The starting design is a 67-residue minibinder that lays one of its strands alongside a strand of its target, the enoyl-[acyl-carrier-protein] reductase [NADH] FabI from Bacteroidota, and rests a helix against the target on either side.

Target sequence: MSYGLLKGKKGIIFGALNEQSIAWKVAERCHEEGAEFILSNAPIALRMGELNGLAEKTGSEVIGADATSVEDLEKLFDAAIANMVK

Starting design: QKIEELLKGLNGPIVPDEEAYSDEIKEEISLIREEMRKYGVSDEEFEKRVDVFADENGENYAIVVWL

In silico complex, binder last:
């Protein structure tokens, strides 16, 4: 049952790879509740091909970022804020 | 908070307790916390804006950051 509990929420979801990922299921549920978000994972994970399907399903952008790289996180957050908050 | 309650059933026996997080998840959270500090997010507010889901081993996880 969907209640729109996340309408107006904007965020980033890290960790989705395929339908077995917890993050994949989280993204689907967040989308059902009205959230908007960018999907992010390490660049090699993006090349595996499955994340684009989730992005299409949820209307999300995909931005590769190594979550242990300060530079990658800076670029990711700059993009997310420019695209979602402004 | 709301998203944790909404998603509790998705993880089965998974308990998203910060003390149980893998070192990898903890490192990633730490760097994300530092990044959000740059945008003026206090540590207290960070705890409200970040949700983490993980299995027992921390290998299958999600980090959700609300802007």
């Amino acid at each position: 049952m969907s209640y729109g509990l996340l309408k107006g929420k904007k965020g980033i979801i890290f960790g989705a790879l395929n339908e077995q990922s917890i993050a994949w299921k989280v993204a689907e549920r967040c989308h059902e509740e009205g959230a908007e978000f960018i999907l992010s994972n390490a660049p090699i994970a993006l090349r595996m091909g499955e994340l684009n399907g989730l992005a299409e399903k949820t209307g999300s952008e995909v931005i590769g970022a190594d979550a242990t790289s300060v530079e990658d996180l800076e670029k990711l957050f700059d993009a997310a804020i420019a695209n979602m908050v402004k | 908070q709301k998203i944790e309650e909404l998603l509790k059933g998705l993880n089965g026996p998974i308990v998203p307790d910060e003390e149980a997080y893998s070192d990898e998840i903890k490192e990633e959270i730490s760097l994300i916390r530092e990044e959000m500090r740059k945008y003026g997010v206090s540590d207290e507010e960070f705890e409200k804006r970040v949700d983490v889901f993980a299995d027992e081993n921390g290998e299958n996880y999600a980090i959700v950051v609300w802007l």

All structures and outcomes here are computed predictions, and none has been measured in the lab.

Residues belong to the binder unless assigned to the target. The backbones of I63, V65 and L67 hydrogen-bond to those of target F14, I12 and K10, respectively, while W66 lies among target L6, K9, K10, G11, C30 and A35. The binder's first helix meets target V26, R29 and E33. Its second helix covers target L73 and F77, beside the target's acidic E74 and D78. This is the initial working design, and a variant replaces it only by being predicted to improve on it.

Step 1, L31M+A54P+Y61R, is predicted to leave stability about unchanged. In the second helix, the longer methionine keeps the contact with target T68 and reaches target S69 and V70, but I32 loses target F77. Strand positions 54 and 61 only graze the target before and after, which may explain their tolerance.

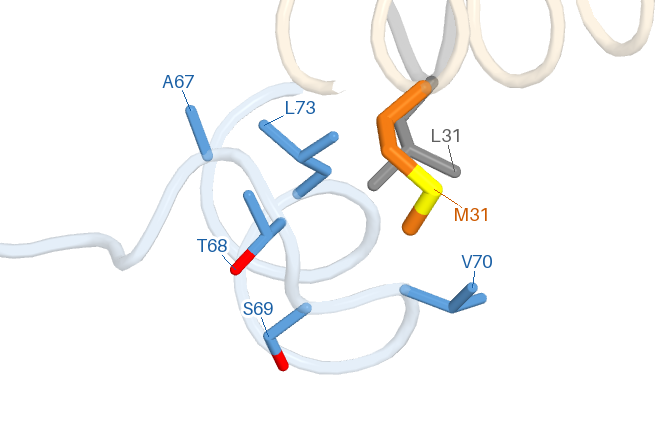
L31M is shown with the old side chain in gray, the new one in orange and target residues, including T68, S69 and V70, in blue. Only one of the repeated predictions is pictured each time, with dashes for its possible hydrogen bonds; the text goes by what most predictions agree on, which may be fewer bonds.

In step 2, E28L+D55K+V65R+L67M is expected to hurt badly. The variant cannot be placed reliably on the target, so its contacts are unknown. V65 normally lies against target F14 and F77, and putting a charged arginine between those rings is a plausible cause, though it is not tested alone.

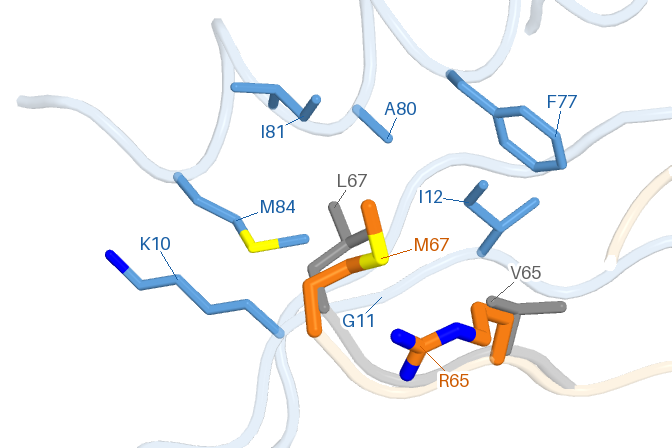
L67M and V65R are shown with target K10, I12, F77 and A80.

Step 3 makes K38Q+A54R+Y61F+L67W, which is predicted to destabilize the complex. Neutral Q38 gives up the second helix's salt bridge to target E74. At the binder's C-terminus, the bulky W67 keeps its backbone hydrogen bond but shifts from target K10, G11 and V85 toward target I12, I81 and M84, while W66 loses target L6. Either disturbance could contribute.

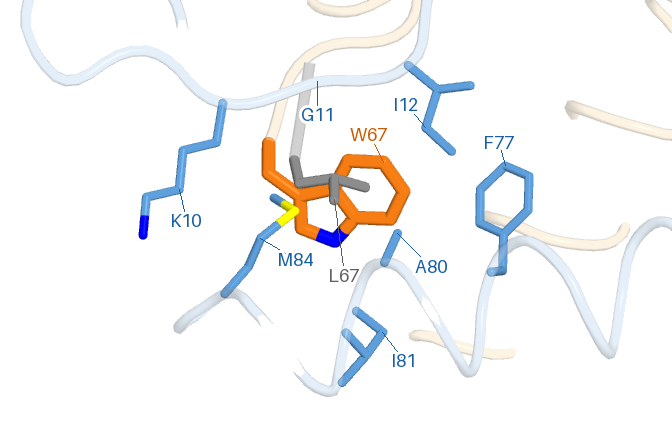
L67W is shown among target K10, I12, F77, I81 and M84.

With I3V+A62E+W66V+L67N, step 4 is predicted to destabilize the complex severely. No dependable binding arrangement emerges. Judging from the old contacts, valine is probably too small to fill the space of W66, and polar asparagine may be a poor match for target F77, A80 and V85. The four effects cannot be separated.

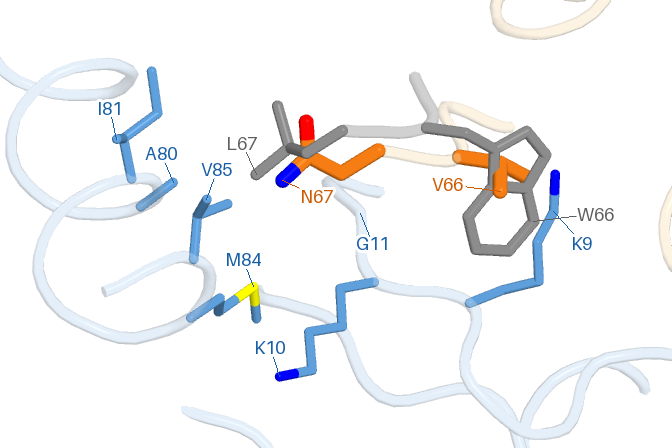
W66V and L67N are laid onto the earlier design's pose, beside target K9, K10, G11, A80 and V85.

A large destabilization is predicted for step 5, E35K+M36Q+V65L+W66D. K35 forms a salt bridge with target E74, and D66 forms one with target K9, but the tryptophan's broad packing disappears. Q36 also withdraws from target F77, and L65 loses target F14. The likely lesson is that new charge pairs, which must compete with water, do not repay the loss of so much nonpolar contact.

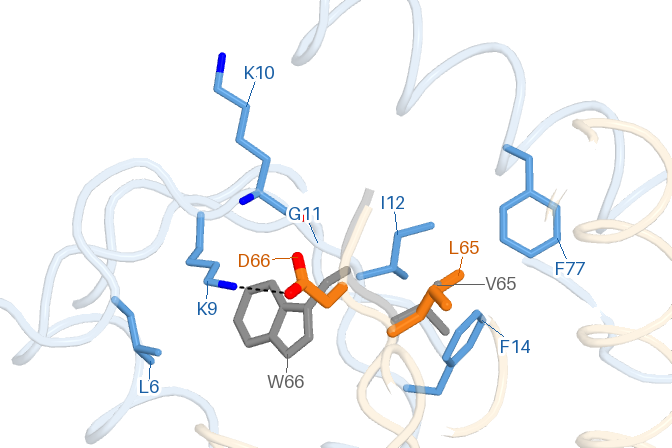
W66D and V65L are shown with target L6, K9, F14 and F77.

Step 6, L7F+E27R+L31V+L67E, is expected neither to help nor to hurt. In the first helix, F7 touches target V26 and R29 as leucine does. R27 and V31 pull back from target T68, with V31 meeting target L73 instead. E67 leaves target F77, A80 and V85 but keeps its backbone bond to target K10, so the terminal leucine appears replaceable in this combination.

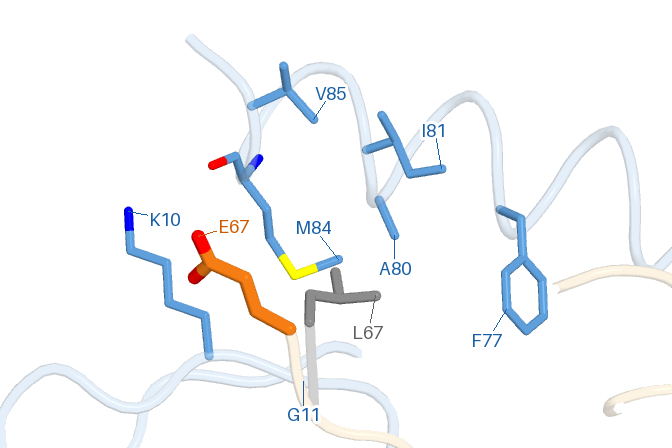
L67E is shown near target K10, F77, M84 and V85.

Step 7 introduces L10M+I32M+F53A+I63G and is expected to hurt. M32 keeps target F14 and F77 but loses target L73. In the strands, A53 cannot reach target V26, and G63 retains its backbone bond to target F14 without packing against it. Trimming these side chains probably costs buried surface, and flexible glycine may also loosen the pairing strand.

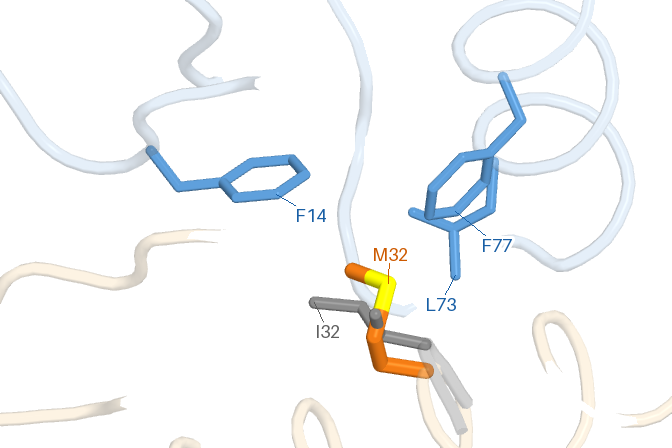
I32M is shown with target F14, L73 and F77.

For step 8, L6V+E27N+A62E, the prediction is little change. V6 exchanges target E33 for target L6, and E62 stays against target A23 while losing target I22. L31 takes over target L73 from I32, so gains and losses may roughly cancel. That A62E is tolerated here suggests it is not the main trouble in step 4.

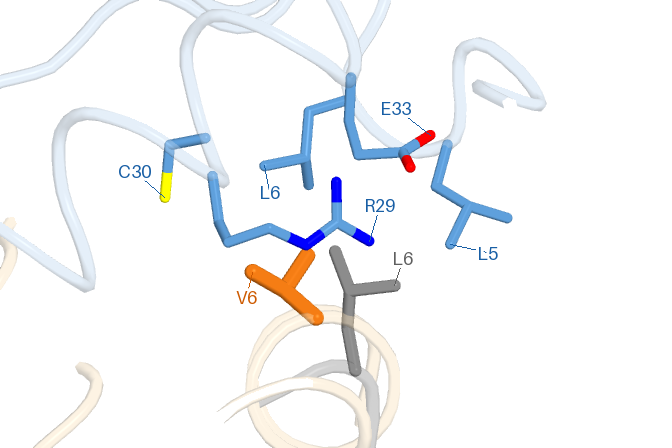
The binder's L6V is shown beside target L5, L6, R29 and E33.

Y39R+V64Y+L67H, step 9, is predicted to destabilize the complex. In the second helix, R39 turns a hydrogen bond with target D78 into a salt bridge, and on the pairing strand Y64 reaches target C30. However, H67 loses target F77, A80 and V85, and W66 slips off target K10 and G11. The disturbance at the strand's end may outweigh the gains.

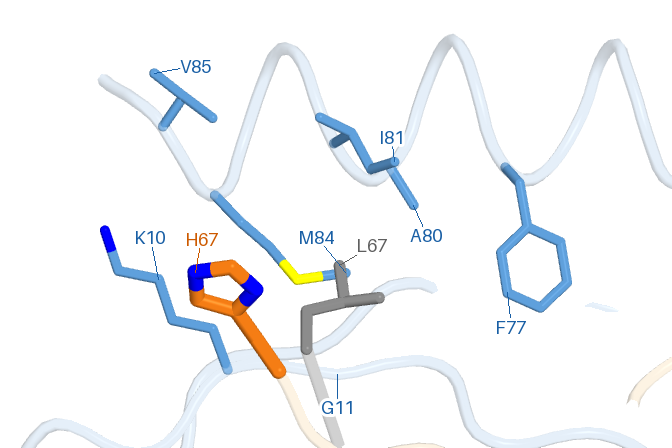
L67H is shown with target K10, G11, F77 and M84.

Step 10, I3E+F53E+N60F+L67F, is expected to hurt. Charged E53 abandons the nonpolar contact with target V26. In the loop before the pairing strand, F60 cannot reproduce asparagine's hydrogen bonds to the backbone of target Q20 and I22. F67 spreads onto target I12 and M84, but the wider contact does not appear to compensate.

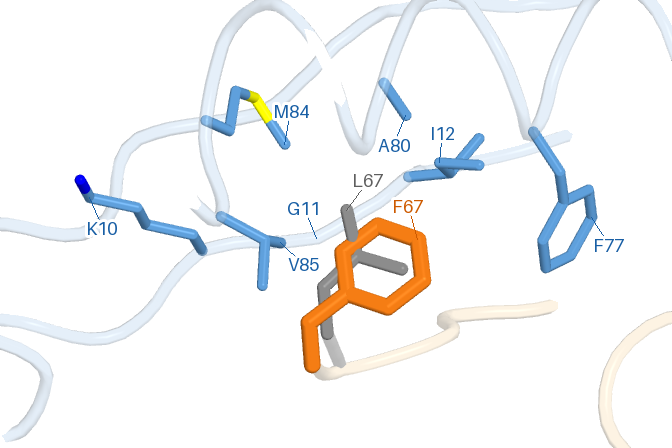
L67F is shown among target I12, F77, A80, M84 and V85.

In step 11, N11D+L31A+Y61Q+V64R leaves predicted stability much as it is. Loop position 11 has no lasting contact either way, A31 merely brushes target T68, and Q61 gives up only glancing contacts. R64 still lies against target I13, perhaps using the nonpolar part of its side chain. The first helix loses some packing, and the contacts do not explain why this costs so little.

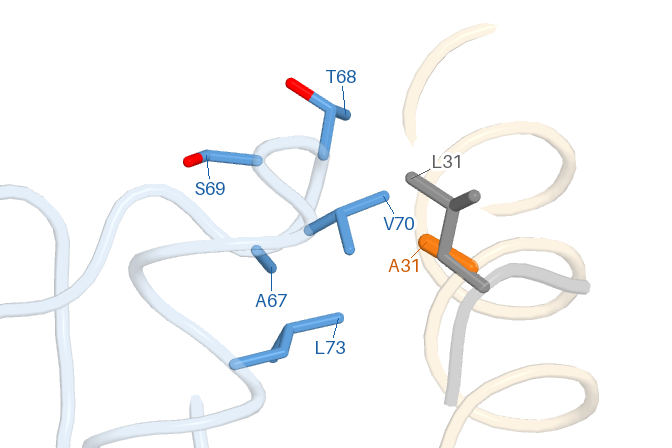
L31A is shown near target A67, T68 and L73.

Step 12 combines N11S+L31A+Y39F+L67I, with no appreciable effect expected. F39 lacks the hydroxyl that bonds to target D78, but its ring stays on target F77 and I81. I67 keeps the backbone bond and target F77 while shedding its other packing. Alanine is again accepted at 31, suggesting that this position carries little of the interface.

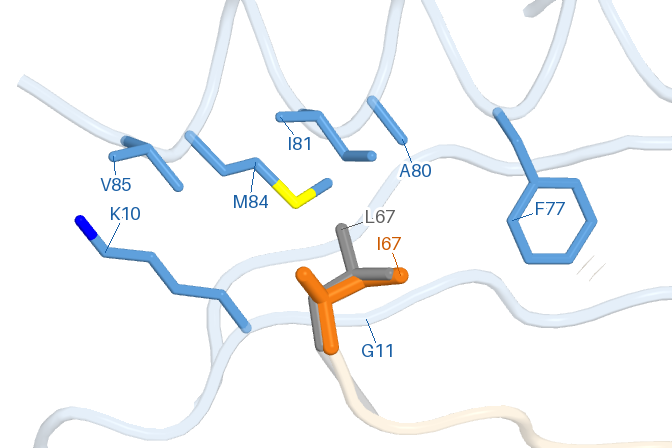
L67I is shown with target K10, F77, A80 and V85.

Step 13, L7F+L10T+N11G+I32L, is predicted to stabilize the complex. The substituted residues gain no new partners: F7 keeps target V26 and R29, L32 keeps target F14 and F77, and T10 and G11 make no lasting contact. The gains lie elsewhere, as P13 settles on target V26, D55 on target I22 and L31 on target L73, while N60 loses its hydrogen bonds. The altered loop after the first helix may let the binder seat differently, but no single substitution can be credited. All four enter the working design.

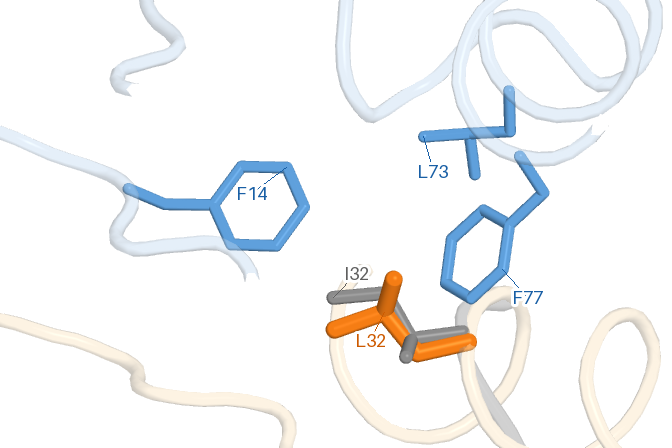
I32L is shown with target F14, L73 and F77.

Against this working design, step 14, P13L+E35N+Y61Q, is expected to hurt. L13 holds target I22 but loses target V26, and the loop gives up proline's rigidity. N35 removes a negative charge near target E74, which ought to be favorable, but also loses contact with that residue. Since Y61Q is tolerated in step 11, positions 13 and 35 are the likelier causes.

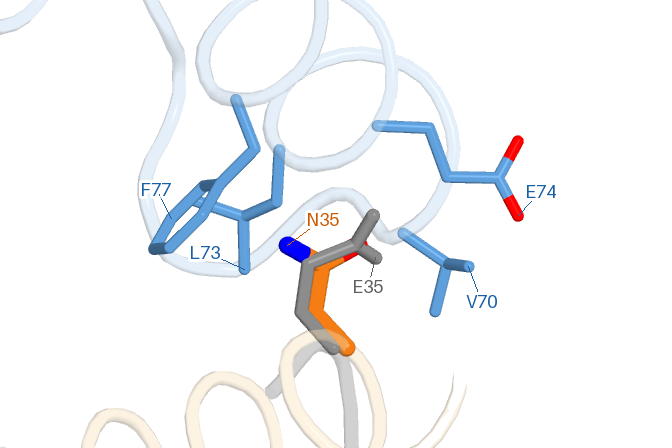
E35N is shown beside target L73, E74 and F77.

Destabilization is predicted for step 15, L6V+Y39F+F53L+L67I. F39 drops the hydrogen bond to target D78, and I67 retreats from target F77, A80, I81 and V85, while L53 still touches target V26. Apart from F53L, each substitution has appeared in a neutral step. The cost may therefore come from losing the ring at 53, or from I67 missing target F77 in this background.

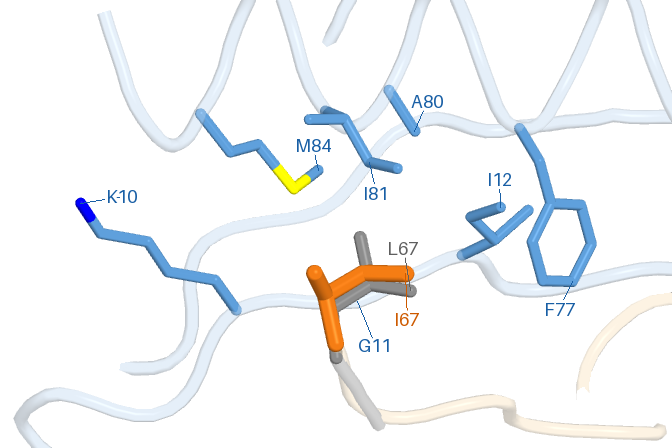
L67I is shown near target K10, F77, A80 and I81.

Step 16 makes E35Q+Y39R+V64I and is expected to help. Q35 removes the like charge beside target E74 while keeping glutamate's length, and lies against target L73, E74 and F77. R39 forms a salt bridge with target D78 and a hydrogen bond to the backbone of target E74, although K38 loses its own salt bridge. I64, one carbon larger than valine, reaches target V26 as well as target I13.

Better charge matching and fuller packing plausibly work together. Y39R makes the same polar contacts in the unfavorable step 9, so those alone guarantee nothing. All three substitutions are carried into the working design.

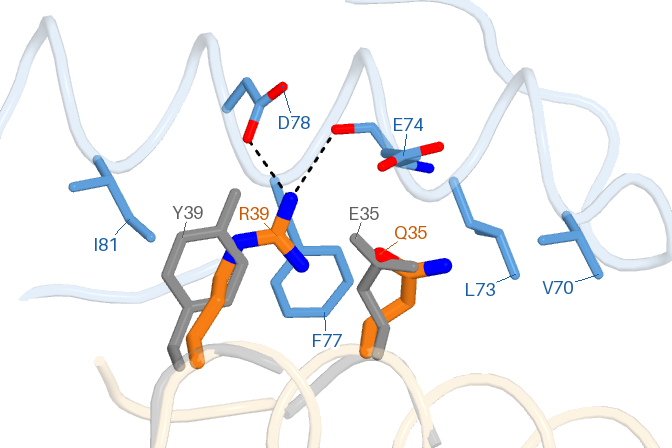
E35Q and Y39R are shown with target L73, E74, F77 and D78.

In step 17, I3V+L32F+R39Y+L67Q is predicted to destabilize the complex. Returning to tyrosine at 39 trades the salt bridge with target D78 for hydrogen bonds, and polar Q67 leaves target F77, A80 and V85. F32 adds target A67 and K38 regains its salt bridge, but these gains seem insufficient to offset the losses.

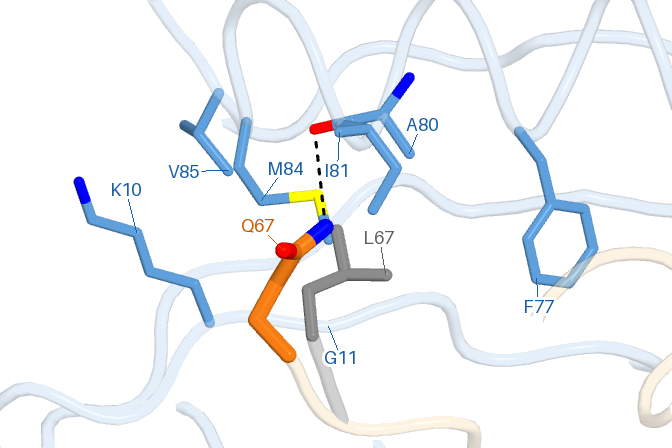
L67Q is shown among target K10, F77, A80, M84 and V85.

K2R+L31V+F53Y+A54S, step 18, is expected to hurt. Near the binder's N-terminus, R2 loses lysine's contact with target L5. The shorter V31 gives up target T68, and neighboring L32 loses target L73. Y53 stays on target V26 but brings a hydroxyl toward a nonpolar surface. Several small costs may be adding up, with no clear culprit among them.

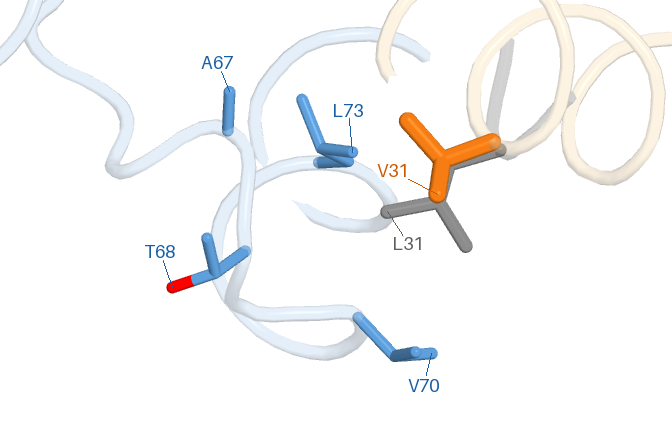
L31V is shown with target A67, T68, V70 and L73.

Step 19, F7L+I14E+N60D+I64V, is predicted to destabilize the complex. The smaller side chains restored at 7 and 64 both lose target V26, and so do P13 and A62. D60 gains a hydrogen bond to the backbone of target I22, and position 14 remains off the interface. The shared losses suggest that several binder residues cooperate in covering target V26.

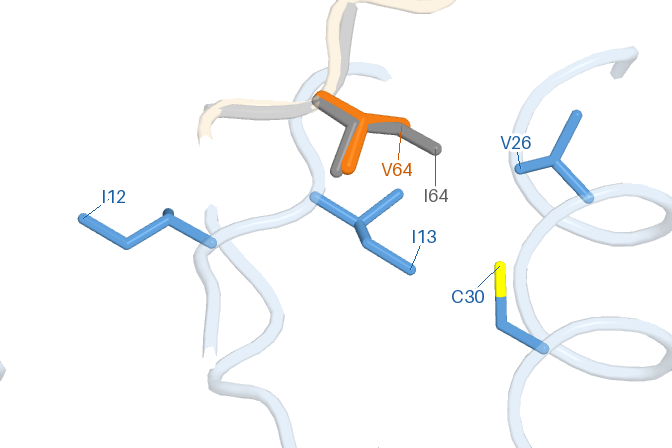
I64V is shown beside target I12, I13, V26 and C30.

The best design overall is the working design from step 16, which carries L7F+L10T+N11G+I32L+E35Q+Y39R+V64I. It is predicted to form a far more stable complex than the starting design, and its interface is modelled with confidence.

Final design: QKIEELFKGTGGPIVPDEEAYSDEIKEEISLLREQMRKRGVSDEEFEKRVDVFADENGENYAIIVWL

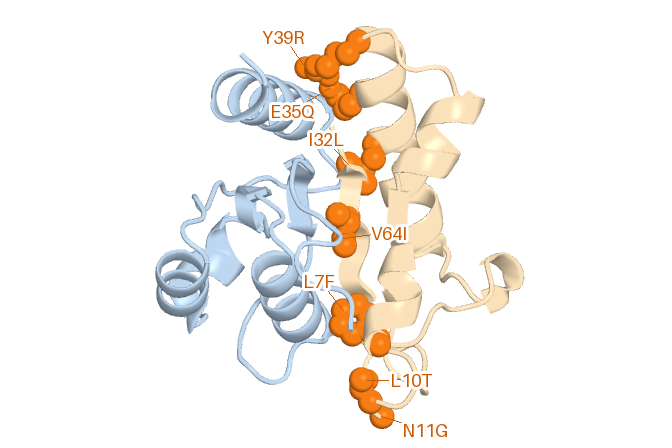
The whole final complex is shown with the target in pale blue, the binder in pale orange and the side chains that differ from the start as orange spheres.

For this target, the predictions favor a binder built around backbone pairing with target K10, I12 and F14, with nonpolar side chains at 63 to 65 and tryptophan at 66. Every variant that replaces V65 or W66 fares much worse, though always with other substitutions present. Leucine is the safest choice at 67: glutamate and isoleucine are each tolerated in one combination, but no replacement appears in an improved design.

On one side of that strand, the predictions favor enclosing target V26 with F7, P13, F53, A62 and I64. On the other, they favor nonpolar L32 and M36 against target F77, with neutral Q35 and positive R39 facing the target's acidic E74 and D78. Positions 11, 27, 31 and 61 appear more forgiving. The changes to avoid, as far as these combined substitutions can show, are charge at 65 or 66, glycine in the pairing strand, loss of phenylalanine at 53, and salt bridges gained at the expense of the central nonpolar packing.